The target is a type III secretion system chaperone from Castellaniella, or possibly one domain of it: MNTESSDTLRQWGERIEQALGIPLCVREDGAFALRSKGGALVGVEPMPGSRGVAFNGELGNTASELPPRTLRALLAINLAPGLSGTGFIGLAPQTDALILRMYWTPAESGWTEDTFMGVLTTFAEHVDALAASIASRDVERILDSSASTEAVVEDSRPGASDLV

The starting design is an 86-residue minibinder: SRNSSMNSRSYRRLRKAMKPGMAPPPGASIAGYLKSLAKWMKRNNMTLQEALEKLELDEDEVEEMIEEAIENGELSEEVEEILRRR

Predicted complex (target, then binder):
């Protein structure tokens, strides 16, 4: 069933398909996906019953493929200030795939195509950066005591909670 | 086309962050993916070979998808004809 978020996201997806000249397979509910520059699958879905979009980006591995120390680092990153303005790392339950997820729930003034495209672009860049950091094992530096001492926190990250 | 008059700054940034290719949306079927490809091919007057090259798709993978969808009876005759354009 279509909602305001679904209708709007479908329209945004169709316009992006036309402008980029690639097929997006935009669903009736507005969900669609793109490949990031690094090749990651980046998907968007309407959030039920609100002005909101859920972003998902695959990080290129399943949990079973990674060393335990890498997995510990990913859990630590979910609590680190460096994820301000991004999502959180989890597992897709059916595939064990590592996913970056972000909820975008802007106020009415921010519910625009231009803002959406900026958020999508930034999210795709974050997915690629995180995927590269996992592949190089640079994410594990968060577990080193010397690497953790200089974090500076921006705590205004939008997420599941809306701007009030 | 009139799309050339759209706000190019936002689209230019997005284009740089993405690569050519076709990604299945969450929950898409093989048949749905192929229908979208066929629709896009018809709109752009392309053969399958031209579309595979432009979208950087693996020919063997796409041919396997087409075979599977035909075997399952999931493609209309029109879609199948478009996908066979060479």
């Amino acid at each position: 069933m279509n909602t305001e978020s679904s209708d709007t996201l479908r329209q945004w997806g169709e316009r992006i398909e036309q402008a980029l000249g690639i097929p997006l397979c935009v669903r009736e509910d507005g969900a669609f996906a793109l490949r990031s520059k690094g090749g990651a699958l980046v998907g968007v879905e309407p959030m039920p019953g609100s002005r909101g979009v859920a972003f998902n980006g695959e990080l290129g591995n399943t949990a079973s493929e990674l060393p335990p120390r890498t997995l510990r680092a990913l859990l630590a990153i979910n609590l680190a200030p460096g994820l301000s303005g991004t999502g959180f790392i989890g597992l897709a339950p059916q595939t064990d795939a590592l996913i970056l997820r972000m909820y975008w729930t802007p106020a009415e003034s921010g519910w625009t195509e231009d803002t959406f495209m900026g958020v999508l672009t930034t999210f795709a860049e974050h997915v690629d950066a995180l995927a590269a950091s996992i592949a190089s094992r640079d994410v594990e530096r968060i577990l080193d005591s010397s690497a953790s001492t200089e974090a500076v926190v921006e705590d205004s990250r939008p997420g599941a909670s809306d701007l009030v | 086309s009139r799309n050339s008059s759209m706000n190019s700054r936002s689209y230019r940034r997005l284009r740089k962050a993405m690569k050519p290719g076709m990604a299945p949306p969450p929950g898409a079927s093989i048949a749905g993916y192929l229908k979208s490809l066929a629709k896009w091919m018809k709109r752009n007057n392309m053969t399958l070979q031209e579309a595979l090259e432009k979208l950087e798709l693996d020919e063997d993978e796409v041919e396997e998808m087409i075979e599977e969808a035909i075997e399952n009876g999931e493609l209309s005759e029109e879609v199948e004809e478009i996908l066979r354009r060479r």

The binder's second helix lays Y11 and L14 against a helical face formed by target I16, A19, M117, L120 and T121. The loop that follows runs along the target's A31 to S36 strand, making backbone hydrogen bonds to target K37, R35 and R27. Binder W40 and L55 cover target I22 and P23. All structures and binding effects described here are computed, not measured. Each variant is compared with the baseline, the best design up to that point.

In silico, the affinity of the L14W and P26G variant falls far below the baseline's. Binder L14 sits among target I16, L120 and T121, and binder P26 lies against target A31 and F32. The variant cannot be placed reliably on the target. Tryptophan may be too large for the leucine's space, or glycine may loosen a loop that proline keeps stiff.

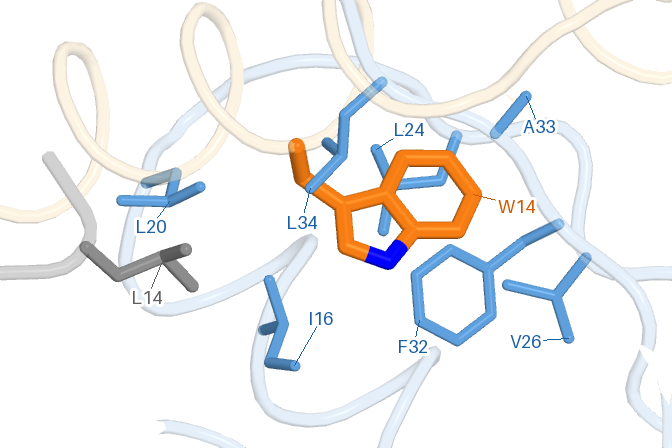
L14W laid onto the earlier design's pose, with the old side chain in gray, the new one in orange and target residues including I16, L20 and L34 in blue. Each close-up shows one of several predicted models, with close polar atoms joined by dashes; some don't hold up in repeat predictions, and the text doesn't count them.

The R15I and K54E variant is predicted to be a weaker binder than the baseline. Binder R15 hydrogen bonds to the backbone of target A19 and rests on target L20, while binder K54 only grazes target G21. The new binding mode is uncertain. Isoleucine cannot make a side-chain hydrogen bond, which is a plausible cost, although the charge reversal may contribute.

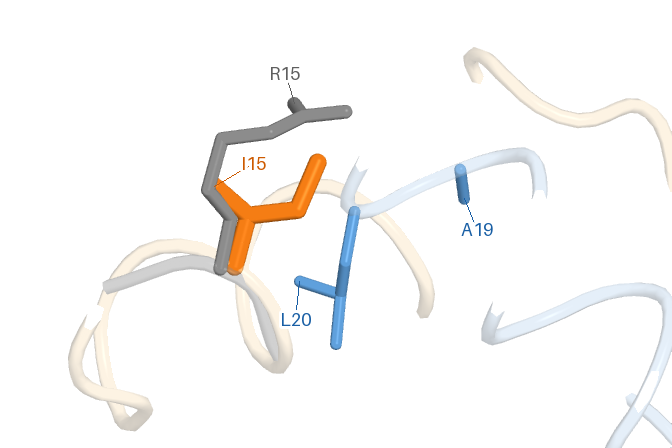
R15I beside target A19 and L20.

Compared with the baseline, the binder carrying N3T and N7K shows essentially no change in computed affinity. Neither side chain at position 3 holds a lasting contact. Binder N7 brushes target D114, whereas the lysine sits near the like charge of target R15, apparently at little cost.

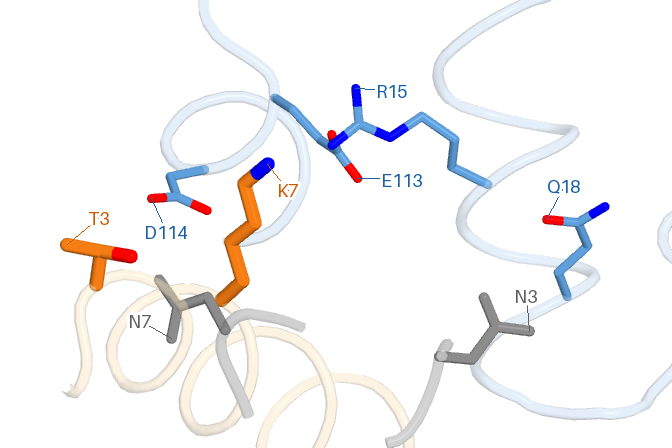
N7K and N3T with target R15, Q18, E113 and D114.

M22K with P25Y on this target: probable impairment, and a large one. Binder M22 covers target P23 and C25, and binder P25 fits against target C25, R27 and F32. No dependable pose emerges for the variant. A charge on a largely nonpolar patch could be responsible, as could a bulky ring in place of the compact proline.

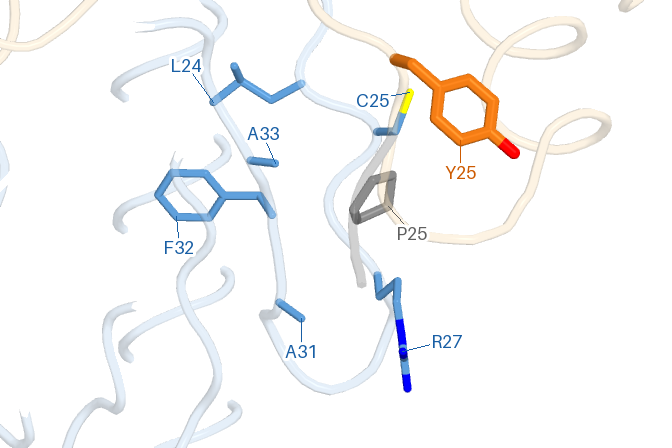
P25Y laid onto the earlier design's pose, near target C25, R27, A31 and F32.

The modelled effect of M6L with M22F on binding is favorable. Binder L6 reaches target Q18, where the methionine has no stable partner. Binder F22 keeps the contacts with target P23 and C25 and adds target L24, suggesting that a flat ring covers this loop more fully than a flexible chain. Elsewhere, binder Y11 gains packing against target R15 and E113, and binder S10 loses its hydrogen bond to target D114. This variant alone cannot divide the credit, and both substitutions enter the baseline.

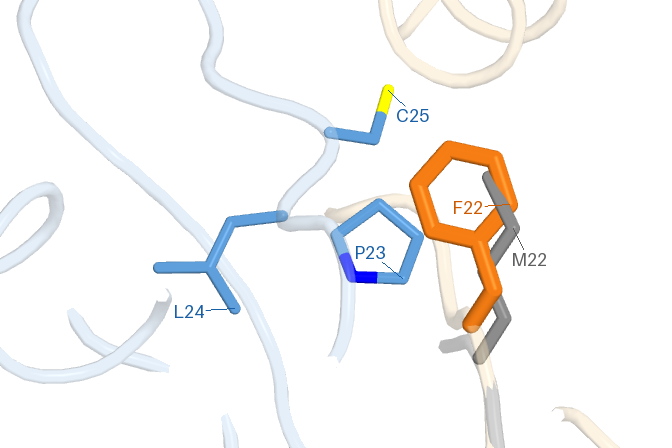
M22F with target P23, L24 and C25.

If Y33F is tested, it should come out behind the baseline. Either ring makes only glancing contact with target C25, so the contacts do not explain why removing the hydroxyl hurts.

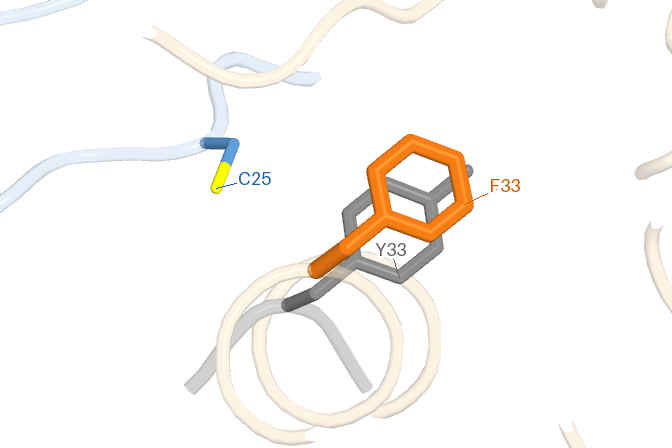
Y33F near target C25.

In silico, the A17L variant's affinity declines sharply from the baseline. Binder A17 makes a backbone-to-backbone hydrogen bond with target K37, and with leucine there the complex has no trustworthy arrangement. Such a bond requires the chains to approach closely, which probably leaves little room for a larger, branched side chain.

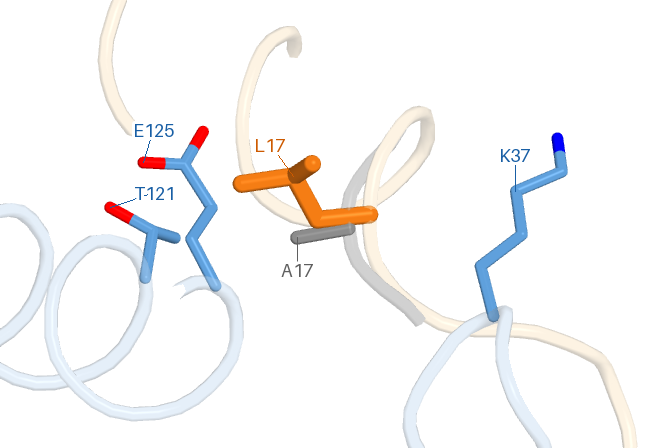
A17L with target K37, T121 and E125.

The S5G and F22M variant is expected to bind more weakly than the baseline. Position 5 has no persistent contact before or after. Restoring methionine at 22 gives up target L24, and binder Y11 loses its packing against target R15 and E113. This reversal, with binder L6 still present, points to the phenylalanine as the source of the earlier gain, though glycine might also destabilize the first helix.

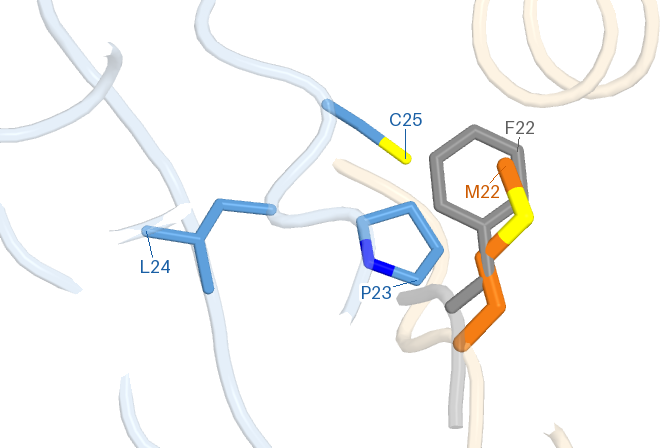
F22M with target P23, L24 and C25.

Against the baseline, the binder carrying S10N shows about the same predicted affinity. The serine rests on target M117, whereas the asparagine hydrogen bonds to both the backbone and side chain of target D114. Neighboring binder Y11, however, loses its hold on target E113 and R15, so the gains and losses may cancel. The baseline keeps serine.

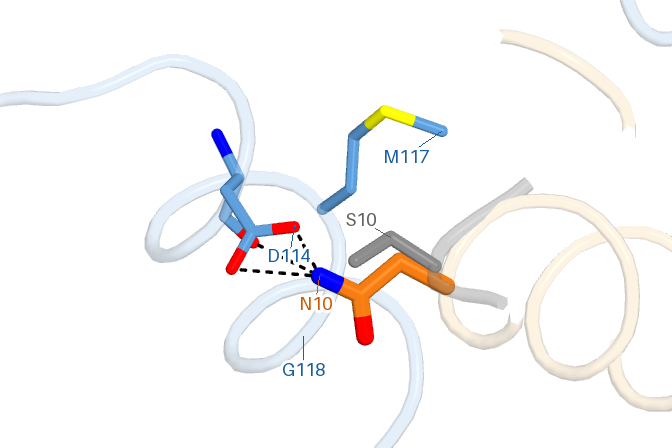
S10N with target D114, M117 and G118.

R13N with F22A on this target: probable severe impairment. Binder R13 lies along target T121, which the shorter asparagine scarcely reaches. Alanine at 22 retains target L24 but leaves target P23 and C25 uncovered. Both substitutions shrink the contact surface, and either could account for the decline.

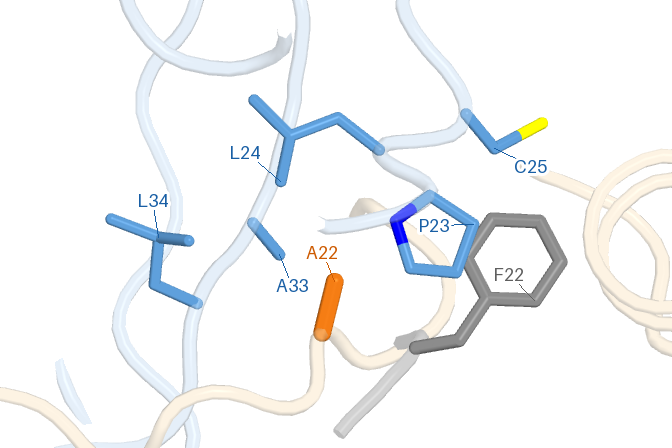
F22A with target P23, L24, C25, A33 and L34.

The computed effect of P25R on binding is strongly detrimental. Binder P25 nestles against target C25, R27, A31 and F32, and the variant has no well-defined bound position. Arginine removes the backbone constraint and could bring a positive charge near target R27. Together with the variant containing P25Y, this suggests that the site suits a small, rigid residue.

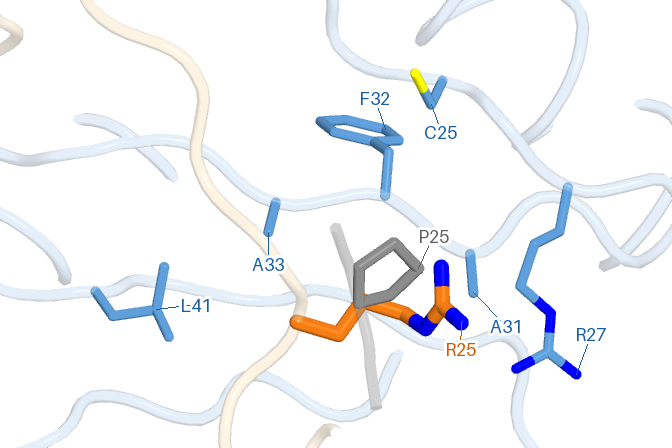
P25R among target C25, R27, A31 and F32.

If K19S is tested, it should come out level with the baseline. The serine gives up the lysine's packing against target R35, S36 and K37 but preserves the backbone hydrogen bond to target R35. The main chain therefore seems to matter more here than the long side chain.

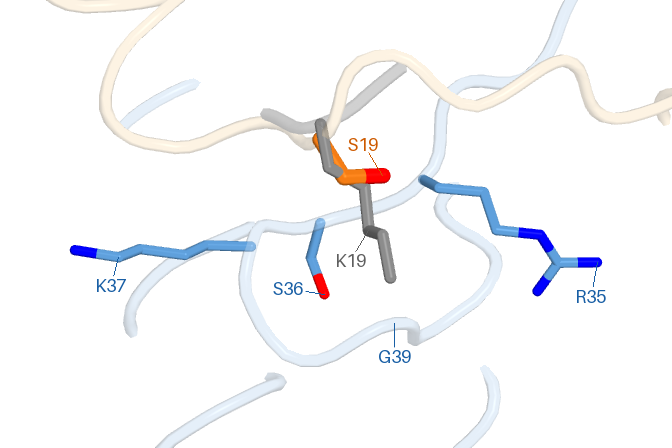
K19S beside target R35, S36, K37 and G39.

In silico, the affinity of the K19D and S36Y variant drops far below the baseline's. Binder K19 lies by target R35 and K37, and binder S36 skims target P23 through V26. The variant's contacts cannot be assigned with confidence. Since serine is tolerated at 19, losing the lysine is unlikely to be the whole cause. Aspartate may disturb the backbone pairing, or tyrosine may crowd the target loop.

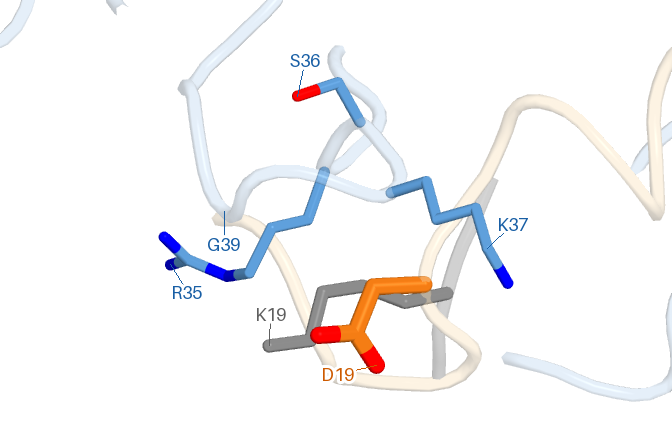
K19D beside target R35, S36, K37 and G39.

The R15Y and S36L variant is modelled as a much weaker binder than the baseline. It replaces the arginine that bonds to the backbone of target A19, enlarges the serine beside target P23 and C25, and finds no convincing pose. Both positions have appeared in other weakened pairs, which hints at a preference for arginine at 15 and a small residue at 36 without isolating either.

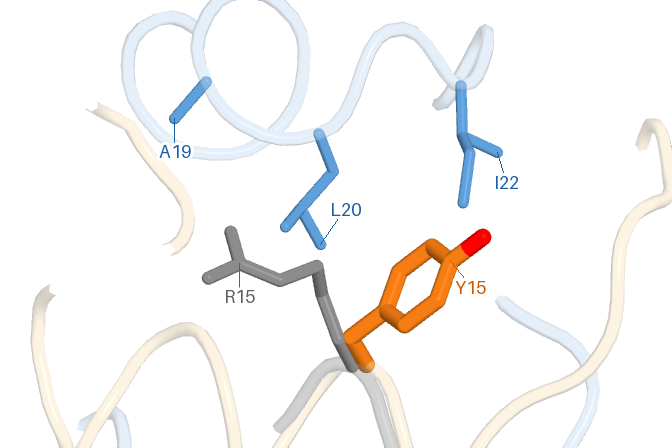
R15Y with target A19, L20 and I22.

Compared with the baseline, the binder carrying P24K shows a large gain in predicted affinity. Proline and lysine alike only graze target C25, A33 and L41. Nearby, binder A23 gains contact with target L34, while binder P25 loses target R27 and A31. These shifts do not explain so large an effect, though removing one of the consecutive prolines may let the loop settle better along the strand. P24K joins the baseline.

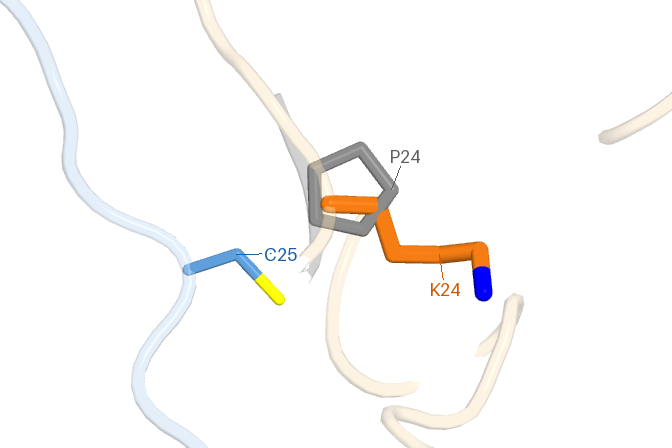
P24K near target C25.

S36A on this target: probably a wash. The binder's serine lightly contacts target P23, L24 and C25, and alanine still brushes the first two. The hydroxyl appears dispensable when the side chain stays small. The baseline is unchanged.

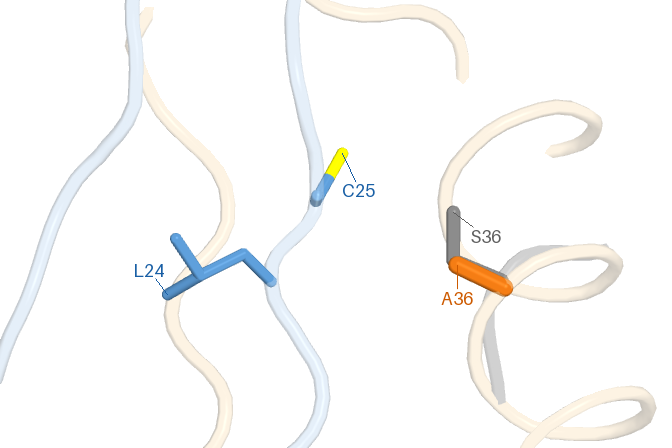
S36A near target L24 and C25.

The predicted effect of F22K on binding is severely detrimental. Binder F22 spans target P23, L24 and C25, and with lysine the binder has no reliable placement. A flexible, charged side chain is probably a poor cover for this patch. Lysine at 22 may therefore be enough to explain the earlier result for M22K with P25Y, leaving the tyrosine's own effect unknown.

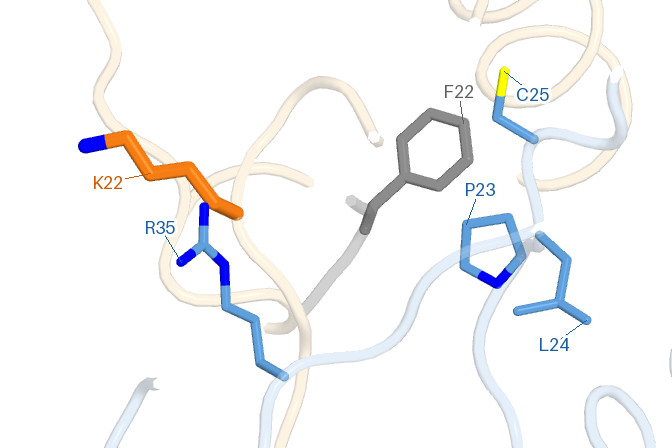
F22K laid onto the earlier design's pose, with target P23, L24, C25 and R35.

If S10A is tested, it should come out about even with the baseline. In this baseline, binder S10 again hydrogen bonds to target D114, whereas alanine only skirts target D114, M117 and T121. As with S10N, hydrogen bonding here seems to make little net difference, and serine stays.

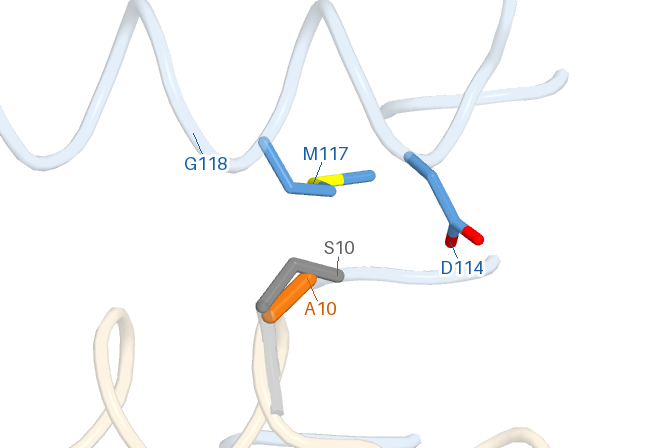
S10A with target D114, M117 and G118.

The best design overall carries M6L, M22F and P24K, and is predicted to bind far better than the start, with a confidently modelled interface: SRNSSLNSRSYRRLRKAMKPGFAKPPGASIAGYLKSLAKWMKRNNMTLQEALEKLELDEDEVEEMIEEAIENGELSEEVEEILRRR

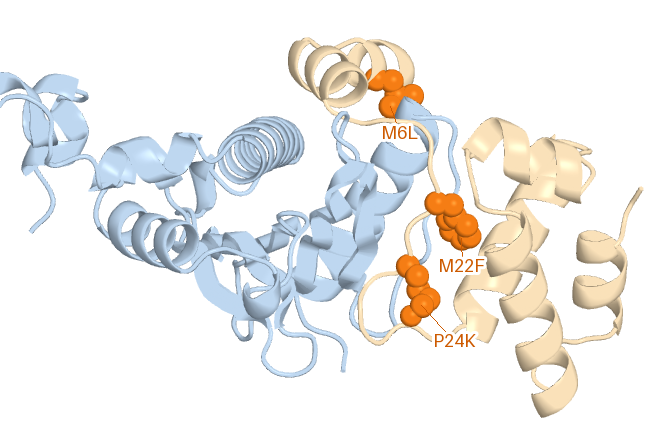
The final complex, with the target in pale blue, the binder in pale orange and the side chains that differ from the start as orange spheres.

The predictions favor a binder that combines nonpolar cover with backbone pairing along the target's strand. In the final model, binder Y11, L14 and M18 cover the helical face around target I16, L20, M117 and L120, while binder W40 and L55 cover target I22 and P23. Binder R13 and R43 form salt bridges with target E125 and E17, and the backbones of binder A17, K19 and P26 fasten the loop. Several of these roles rest on the structure alone, since binder positions 11, 18, 40, 43 and 55 are never varied.

Among the binder positions explored, the clearest computed preferences are phenylalanine at 22, lysine over proline at 24, alanine over leucine at 17, proline over arginine at 25 and tyrosine over phenylalanine at 33. Position 10 accepts asparagine or alanine, 19 accepts serine, and 36 accepts alanine. The predictions argue against lysine at 22 and, less certainly because the substitutions come in pairs, against added bulk at 14 or 36, shortened side chains at 13 or 22, glycine at 26 and replacing the arginine at 15.